Designing a nanobody against a Methanocella Roadblock/LAMTOR2 domain-containing protein

Target, a Roadblock/LAMTOR2 domain-containing protein from Methanocella: MLKRILSDLVKVEGVSAAAIVGRDGFIIEHVSNIQMDVDALGAMASTSVGTSEAMGIELSKGNFEQVLVELEKGPIMLSLVTGNEILAIVAEPGSNLGRIRYEVKKNKDRIAAAL

Starting nanobody, numbered sequentially along the chain: AVQLQASGGGFVQPGGSLRLSCAASGFTRPPQGMGWFRQAPGKEREFVSYIIRVIGITYYADSVKGRFTISRDNSKNTVYLQMNSLRAEDTATYYCAKLKYLTAYVSASDVDYWGQGTQVTVSS

Modelled complex:
Amino acid sequence: MLKRILSDLVKVEGVSAAAIVGRDGFIIEHVSNIQMDVDALGAMASTSVGTSEAMGIELSKGNFEQVLVELEKGPIMLSLVTGNEILAIVAEPGSNLGRIRYEVKKNKDRIAAAL
Amino acid sequence: AVQLQASGGGFVQPGGSLRLSCAASGFTRPPQGMGWFRQAPGKEREFVSYIIRVIGITYYADSVKGRFTISRDNSKNTVYLQMNSLRAEDTATYYCAKLKYLTAYVSASDVDYWGQGTQVTVSS
């Protein structure tokens, strides 16, 4: 069930990979159209979310929801699906970030239900 | 049962070195974030260092950067803390810790399992 939802997400134009990652750094499920170290993605995604969450606490900005990492060869979007699970989207340069945000928001409840 | 077994503490003169070890056992999967905190008498536990198992990225408190090195042996599920150029202010009980969640901003509230402490005493 999770794998089907992630497969739908990687069909979005510009999306190269999608993964569900635990806050503890372990990969729960992933789909990728590119070669990548998915275990490294899991550890780095969870660390980025944990650090961003701490920023919200320190600056009194409330709970973490999402972080976008803009990189030379494409963005990585990290979104909280539940309190313990992160959706990581790896995308190509020039991808439509508005469309990707919409598809993530649209599928969050489907992902949460499949966990 | 989950255990974090720490060893390697002792008495050392200023400028000396010690190496701490912490072996993890009883976990369903090897912990991703493991490291060290320390507590001097009358103070709260403070972060020292941790390492992320799968990628080997390390984090250090500012007070120990350049003097302490954390490393891991994944085959033994063990982390090590090499402490060089020790100072009197490094005197503390050192605790091995497993993080609940990974983060670059670590505090004691991020720890879900603590090992037994090992005493490090730096004195002339």

All structures and binding outcomes here are predictions from computer models of the complex, not measurements.

Step 1. In the binder's CDR3, Leu102 to Ile and Tyr105 to Val make predicted binding much weaker. Leu102 originally forms a backbone hydrogen bond with target Arg23 and rests against Asp24, Ala43, Ser46 and Thr47, while Tyr105 lies on target Thr51 and Ala54. The variant cannot be placed reliably. Branching nearer the backbone at 102 may spoil the fit, as may losing the ring at 105. The starting design remains the running best.

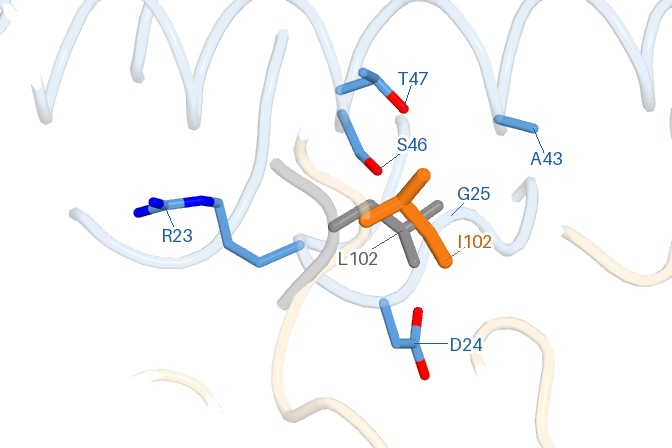
Binder Leu102 to Ile, with the old side chain gray, the new one orange, and target residues including Arg23, Ala43 and Thr47 blue. The close-ups each come from a single predicted structure, whose polar contacts are dashed; the description keeps to bonds found in a majority of the models.

Step 2. With Gln32 to Tyr, Tyr101 to Leu and Leu102 to Tyr, the modelled interface deteriorates sharply. In the running best, Gln32 of CDR1 touches target Phe26, and Tyr101 leans on target Arg23 while hydrogen bonding to Asn84. Leucine's side chain cannot make that bond, and tyrosine may be too bulky at 102, but no dependable complex emerges to test either idea.

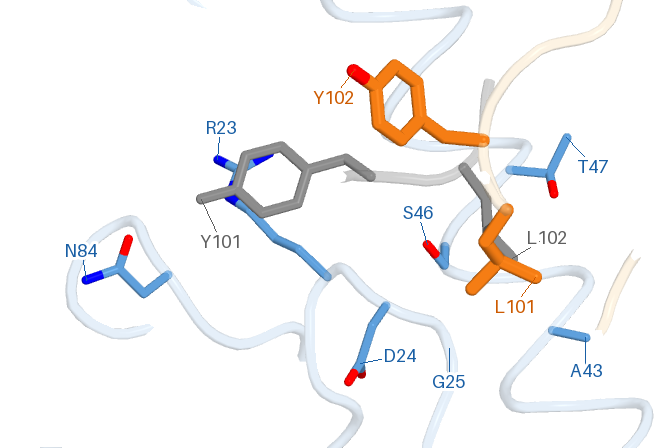
Binder Leu102 to Tyr and Tyr101 to Leu, with target Arg23, Asp24, Thr47 and Asn84.

Step 3. Tyr101 to Glu, Ala104 to Tyr and Tyr105 to Phe are predicted to destabilize the complex severely. Binder Ala104 sits against Thr51 on a target helix and hydrogen bonds to it through its backbone. So close an approach may leave little room for a ring, although the variant's position is too uncertain to show a clash.

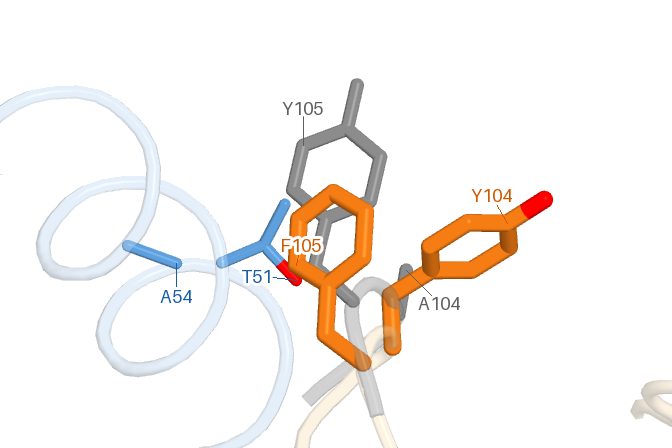
Binder Ala104 to Tyr and Tyr105 to Phe, with target Thr51 and Ala54.

Step 4. Arg29 to Leu, Gln32 to Leu and Thr103 to Gln are predicted to diminish binding greatly. Binder Arg29 and Gln32 both meet target Phe26, and Thr103 lies against target Gly50. Leucine might seem a natural partner for a phenyl ring, yet this variant finds no convincing placement. Either the leucines fit poorly or the longer side chain at 103 may outweigh any benefit.

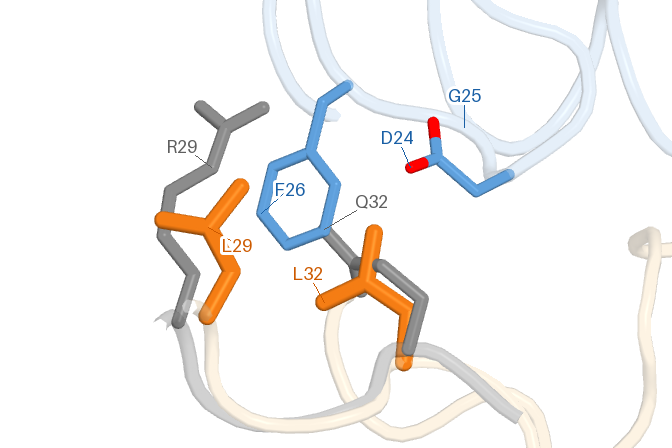
Binder Gln32 to Leu and Arg29 to Leu, with target Asp24, Gly25 and Phe26.

Step 5. After Tyr101 to Asp and Leu102 to Asp, predicted binding is far weaker. The new contacts cannot be assigned, but the old ones suggest a reason. Aspartate at 102 would put a negative charge beside target Asp24 and give up leucine's nonpolar contact with Ala43 and Thr47.

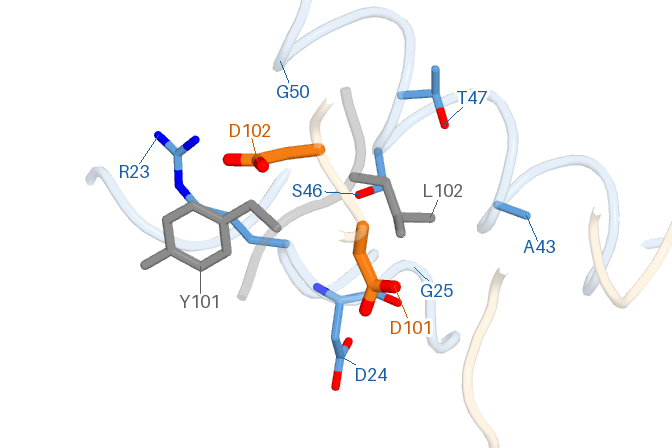
Binder Leu102 to Asp and Tyr101 to Asp, with target Arg23, Asp24, Ala43 and Thr47.

Step 6. With Gln32 to Met and Val54 to Thr, the modelled interface improves. Met32 keeps the contact with target Phe26 and adds Gly25, perhaps because a flexible, nonpolar chain settles well along this loop. In CDR2, Thr54 touches target Asp39 as valine did, offering a similar shape with more polarity. Binder Tyr105 also trades target Thr51 for Glu58. Neither substitution can be credited alone, and both enter the running best.

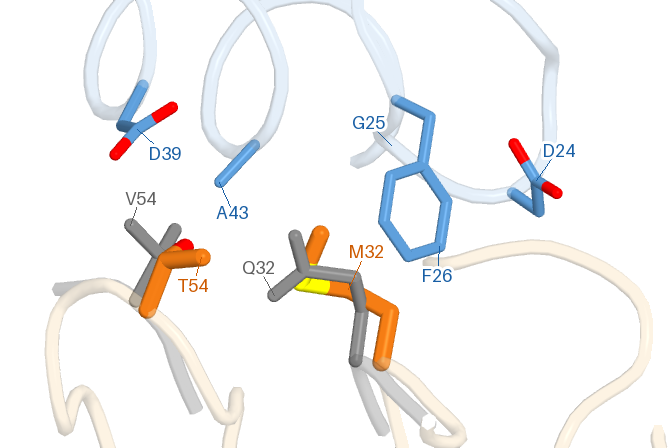
Binder Gln32 to Met and Val54 to Thr, with target Gly25, Phe26 and Asp39.

Step 7. Tyr101 to Glu and Thr103 to Asn leave predicted binding much weaker than in the running best. They replace the binder residues that meet target Arg23, Asn84 and Gly50, and no reliable arrangement results. Glutamate might be expected to pair with Arg23, but one nearby opposite charge does not guarantee a favorable environment.

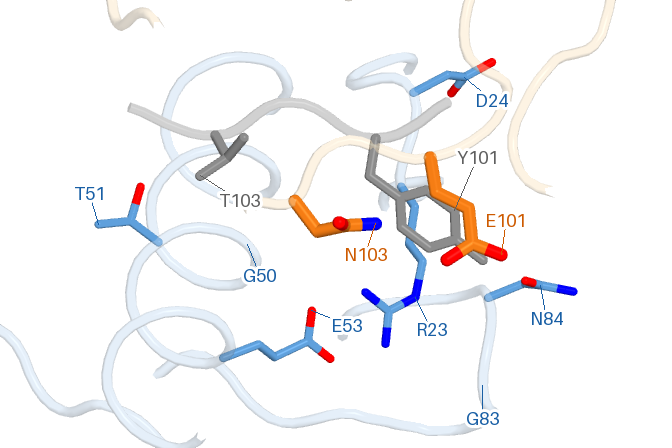
Binder Tyr101 to Glu and Thr103 to Asn, with target Arg23, Gly50, Glu53 and Asn84.

Step 8. Ile55 to Asn and Leu102 to Tyr are predicted to destabilize the complex greatly. Binder Ile55 covers target Ala40 and Ala43, a small nonpolar patch that probably suits asparagine poorly. Tyrosine at 102 may again crowd the leucine's site. With the variant's placement unresolved, both explanations remain inferences.

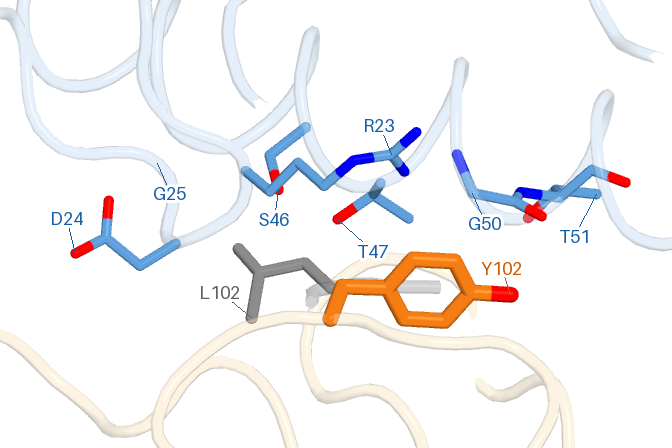
Binder Leu102 to Tyr, with target Arg23, Asp24, Ser46 and Thr47.

Step 9. Predicted binding falls steeply with Tyr101 to Gly and Leu102 to Val. Glycine removes the side chain that meets target Arg23 and Asn84 and may loosen CDR3. Valine stays nonpolar but may be too short to span the target's loop and helix as leucine does. The model gives no trustworthy new contacts.

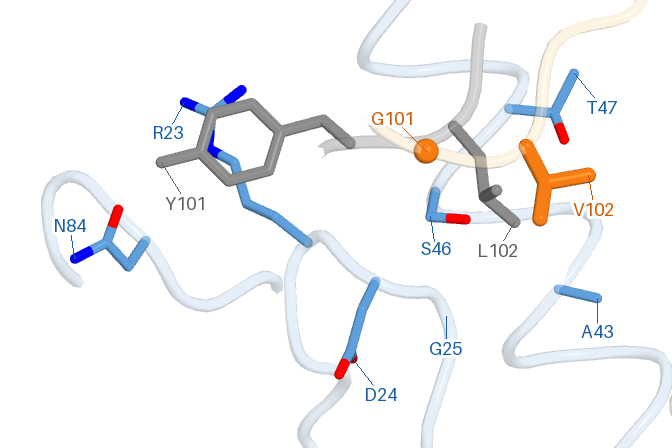
Binder Leu102 to Val and Tyr101 to Gly, with target Arg23, Ala43, Thr47 and Asn84.

Step 10. Met32 to Arg, Arg53 to Met and Ala104 to Leu are predicted to diminish binding. Binder residue 32 keeps target Gly25 but exchanges Phe26 for Asp24, and residue 53 has no lasting target contact in either form. Leu104 retains the backbone hydrogen bond to target Thr51 but rests on Thr47 instead. Lost packing against Phe26 or Thr51 could explain the decline.

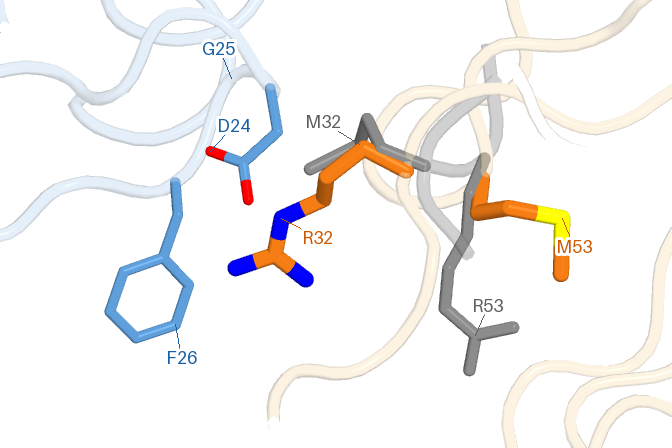
Binder Met32 to Arg and Arg53 to Met, with target Asp24, Gly25 and Phe26.

Step 11. With Thr54 to Ile, Lys100 to Ala and Leu102 to His, the modelled interface deteriorates badly. His102 hydrogen bonds to target Ser46 and still touches Thr47, but loses the backbone bond to Arg23 and the packing against Asp24 and Ala43. Ile54 only grazes target Asp39, and Ala100 loses lysine's faint contact with Asp24. The binder also loses Tyr101's bond to Asn84, Ala104's packing on Thr51 and Tyr105's on Glu58. The new hydrogen bond appears to be poor compensation.

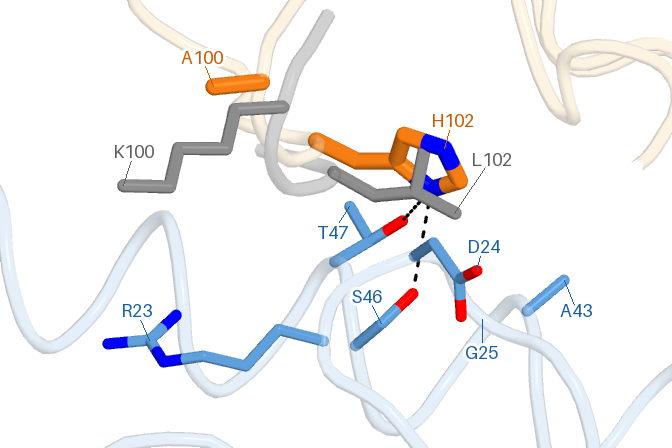
Binder Leu102 to His and Lys100 to Ala, with target Arg23, Asp24, Ser46 and Thr47.

Step 12. Arg29 to Tyr, Ile52 to Trp and Thr103 to Asn make predicted binding far weaker. In the running best, Arg29 forms a salt bridge with target Asp24, which tyrosine cannot replace. Ile52 only brushes target Ala43 and Thr47, but that need not mean there is room for tryptophan. Asparagine may also fit less well against target Gly50. No credible complex is available to separate these effects.

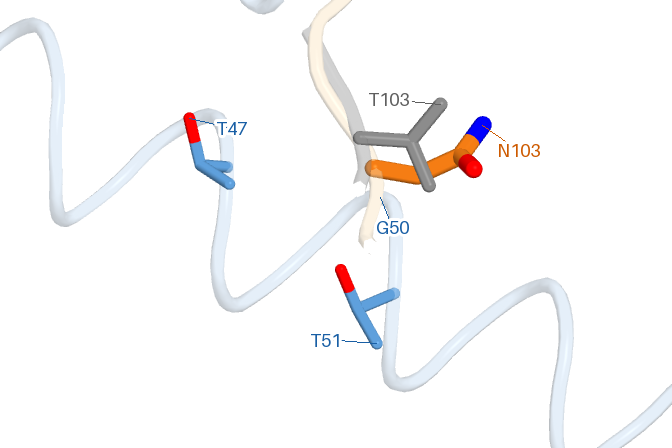
Binder Thr103 to Asn, with the variant overlaid on the earlier design's pose, and target Thr47, Gly50 and Thr51.

Step 13. Thr54 to Ile, Tyr101 to Asp and Ala104 to Leu are predicted to destabilize the complex severely. Ile54 still meets target Asp39, and Asp101 touches target Arg23 but lacks the bond to Asn84. Leu104 again shifts its packing to target Thr47 while keeping the backbone bond to Thr51. Elsewhere, binder Ile52 gains contact with Thr47 and Tyr105 leaves Glu58. The acid at 101 and the bulk at 104 are both plausible liabilities.

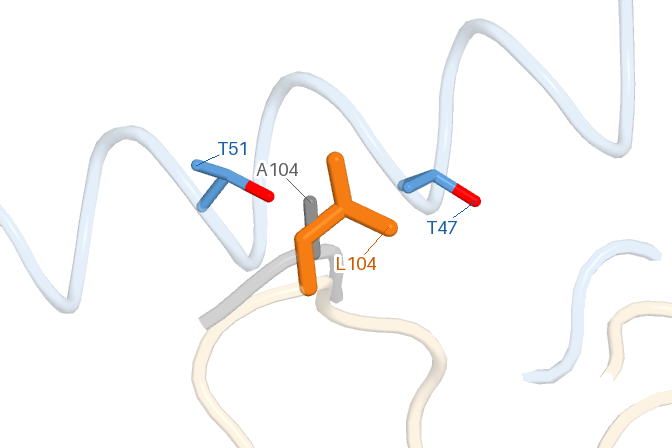
Binder Ala104 to Leu, with target Thr47 and Thr51.

Step 14. After Pro30 to Met and Thr54 to Gln, predicted binding is weaker. Met30, like the proline, only skims target Phe26. Gln54 stays against target Asp39 and adds a hydrogen bond to it, and binder Met32 gains target Ala43. These contacts do not explain the result, though losing proline's rigidity in CDR1 could matter.

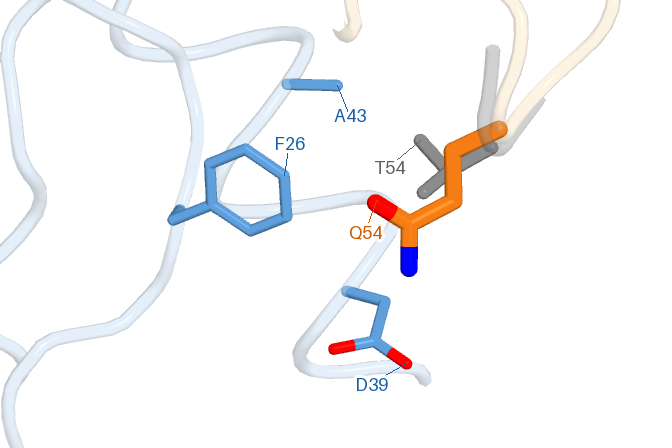
Binder Thr54 to Gln, with target Phe26, Asp39 and Ala43.

Step 15. With Arg29 to Tyr and Leu102 to Ile, the modelled interface deteriorates greatly. The binder gives up the charge that pairs with target Asp24 and reshapes the side chain lying between Asp24 and the helix at Ala43 to Thr47. As in the earlier variants carrying either substitution, no well-defined complex results, though neither is tested alone.

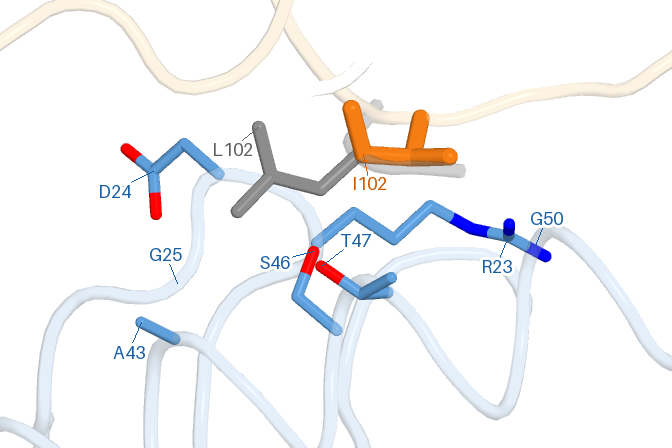
Binder Leu102 to Ile, with target Arg23, Asp24, Ala43 and Thr47.

Step 16. Arg53 to Met and Tyr101 to Lys are predicted to boost binding. Lys101 gives up the hydrogen bond to target Asn84 and forms a salt bridge with target Glu53, while still lying against Arg23 despite their like charges. The bridge may outweigh that repulsion, and Glu53 may also explain why variants with acids at 101 fare poorly. Binder Met53 makes no sustained target contact, but an indirect contribution is possible. Both substitutions join the running best.

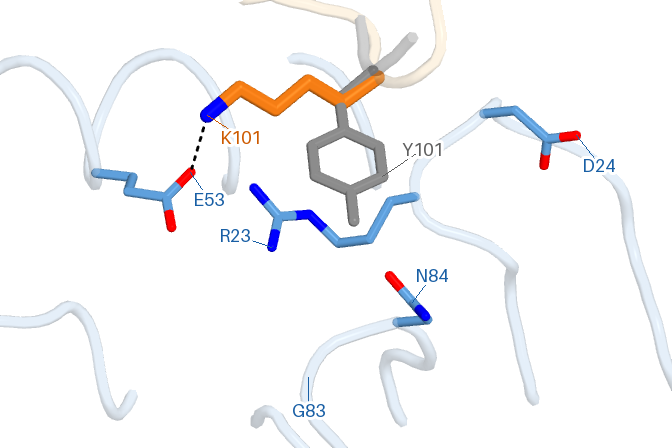
Binder Tyr101 to Lys, with target Arg23, Glu53 and Asn84.

Step 17. Lys98 to His, Ala104 to Thr and Ala108 to Val are predicted to stabilize the complex. Thr104 keeps the backbone hydrogen bond to target Thr51 and adds one through its side chain, suggesting that a small hydroxyl-bearing residue suits this spot. Binder residues 98 and 108 have no persistent target contact before or after, although they could influence the shape of CDR3. All three substitutions are carried forward.

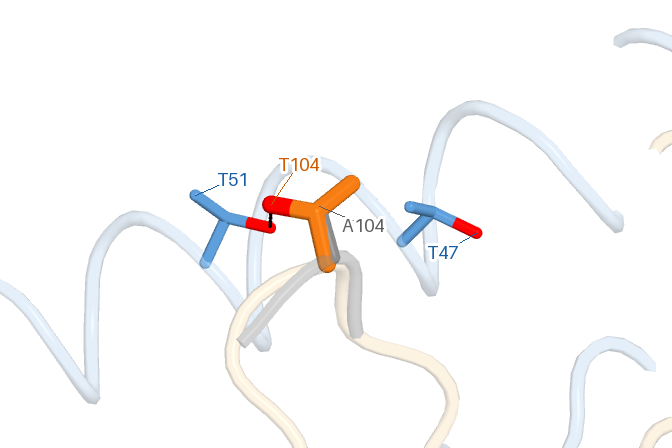
Binder Ala104 to Thr, with target Thr47 and Thr51.

Step 18. Met32 to Ser, Leu99 to Arg and Thr104 to Trp make predicted binding much weaker. Serine may be too short to cover target Asp24 and Gly25 as Met32 now does, and tryptophan replaces the hydroxyl bonded to target Thr51 with a large ring. Leu99 has only a glancing contact with target Asp24, and the variant is too poorly placed to show what arginine does there. The running best is unchanged.

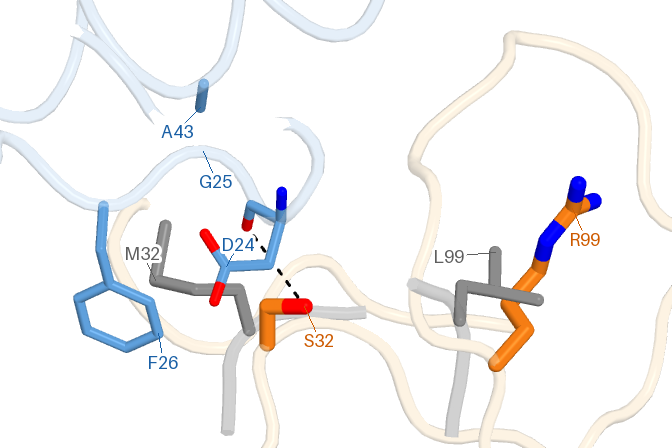
Binder Met32 to Ser and Leu99 to Arg, with target Asp24, Gly25 and Phe26.

The best design overall comes from step 17. It carries Gln32 to Met, Arg53 to Met, Val54 to Thr, Lys98 to His, Tyr101 to Lys, Ala104 to Thr and Ala108 to Val. Its predicted binding is far stronger than that of the starting nanobody, and its interface is modelled with confidence.

Final nanobody: AVQLQASGGGFVQPGGSLRLSCAASGFTRPPMGMGWFRQAPGKEREFVSYIIMTIGITYYADSVKGRFTISRDNSKNTVYLQMNSLRAEDTATYYCAHLKKLTTYVSVSDVDYWGQGTQVTVSS

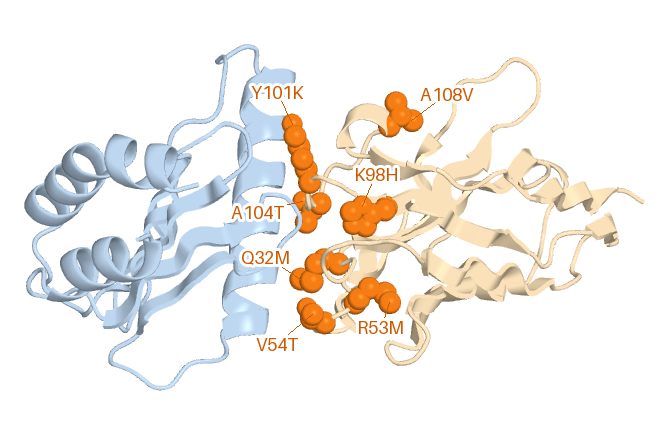
The whole final complex, with the target pale blue, the binder pale orange and the side chains that differ from the start as orange spheres.

The predictions favor a binder whose CDR3 spans the target's Arg23 to Phe26 loop and the neighbouring helical surface. Leucine at 102 is central, bonding to the backbone of target Arg23 and packing against both loop and helix. Around it, the favored design has a long, positive lysine at 101 to reach target Glu53, compact threonines at 103 and 104 to hydrogen bond with target Gly50 and Thr51, and tyrosine at 105 over target Ala54 and Glu58. Binder Lys100 adds a backbone bond to target Asp24.

In CDR1, the models favor arginine at 29 for target Asp24 and Phe26, proline at 30 against Phe26, and a flexible methionine at 32 along Asp24 and Gly25. In CDR2, they favor nonpolar isoleucines at 52 and 55 on the patch around target Ala43, and a small, polar threonine at 54 beside target Asp39.

The predictions argue against replacing Leu102, even with isoleucine or valine, and against acids at 101, bulky residues at 104, amides at 103, larger residues at 54 and loss of the charge at 29. Because every step combines substitutions, these preferences are inferences from recurring patterns rather than isolated effects.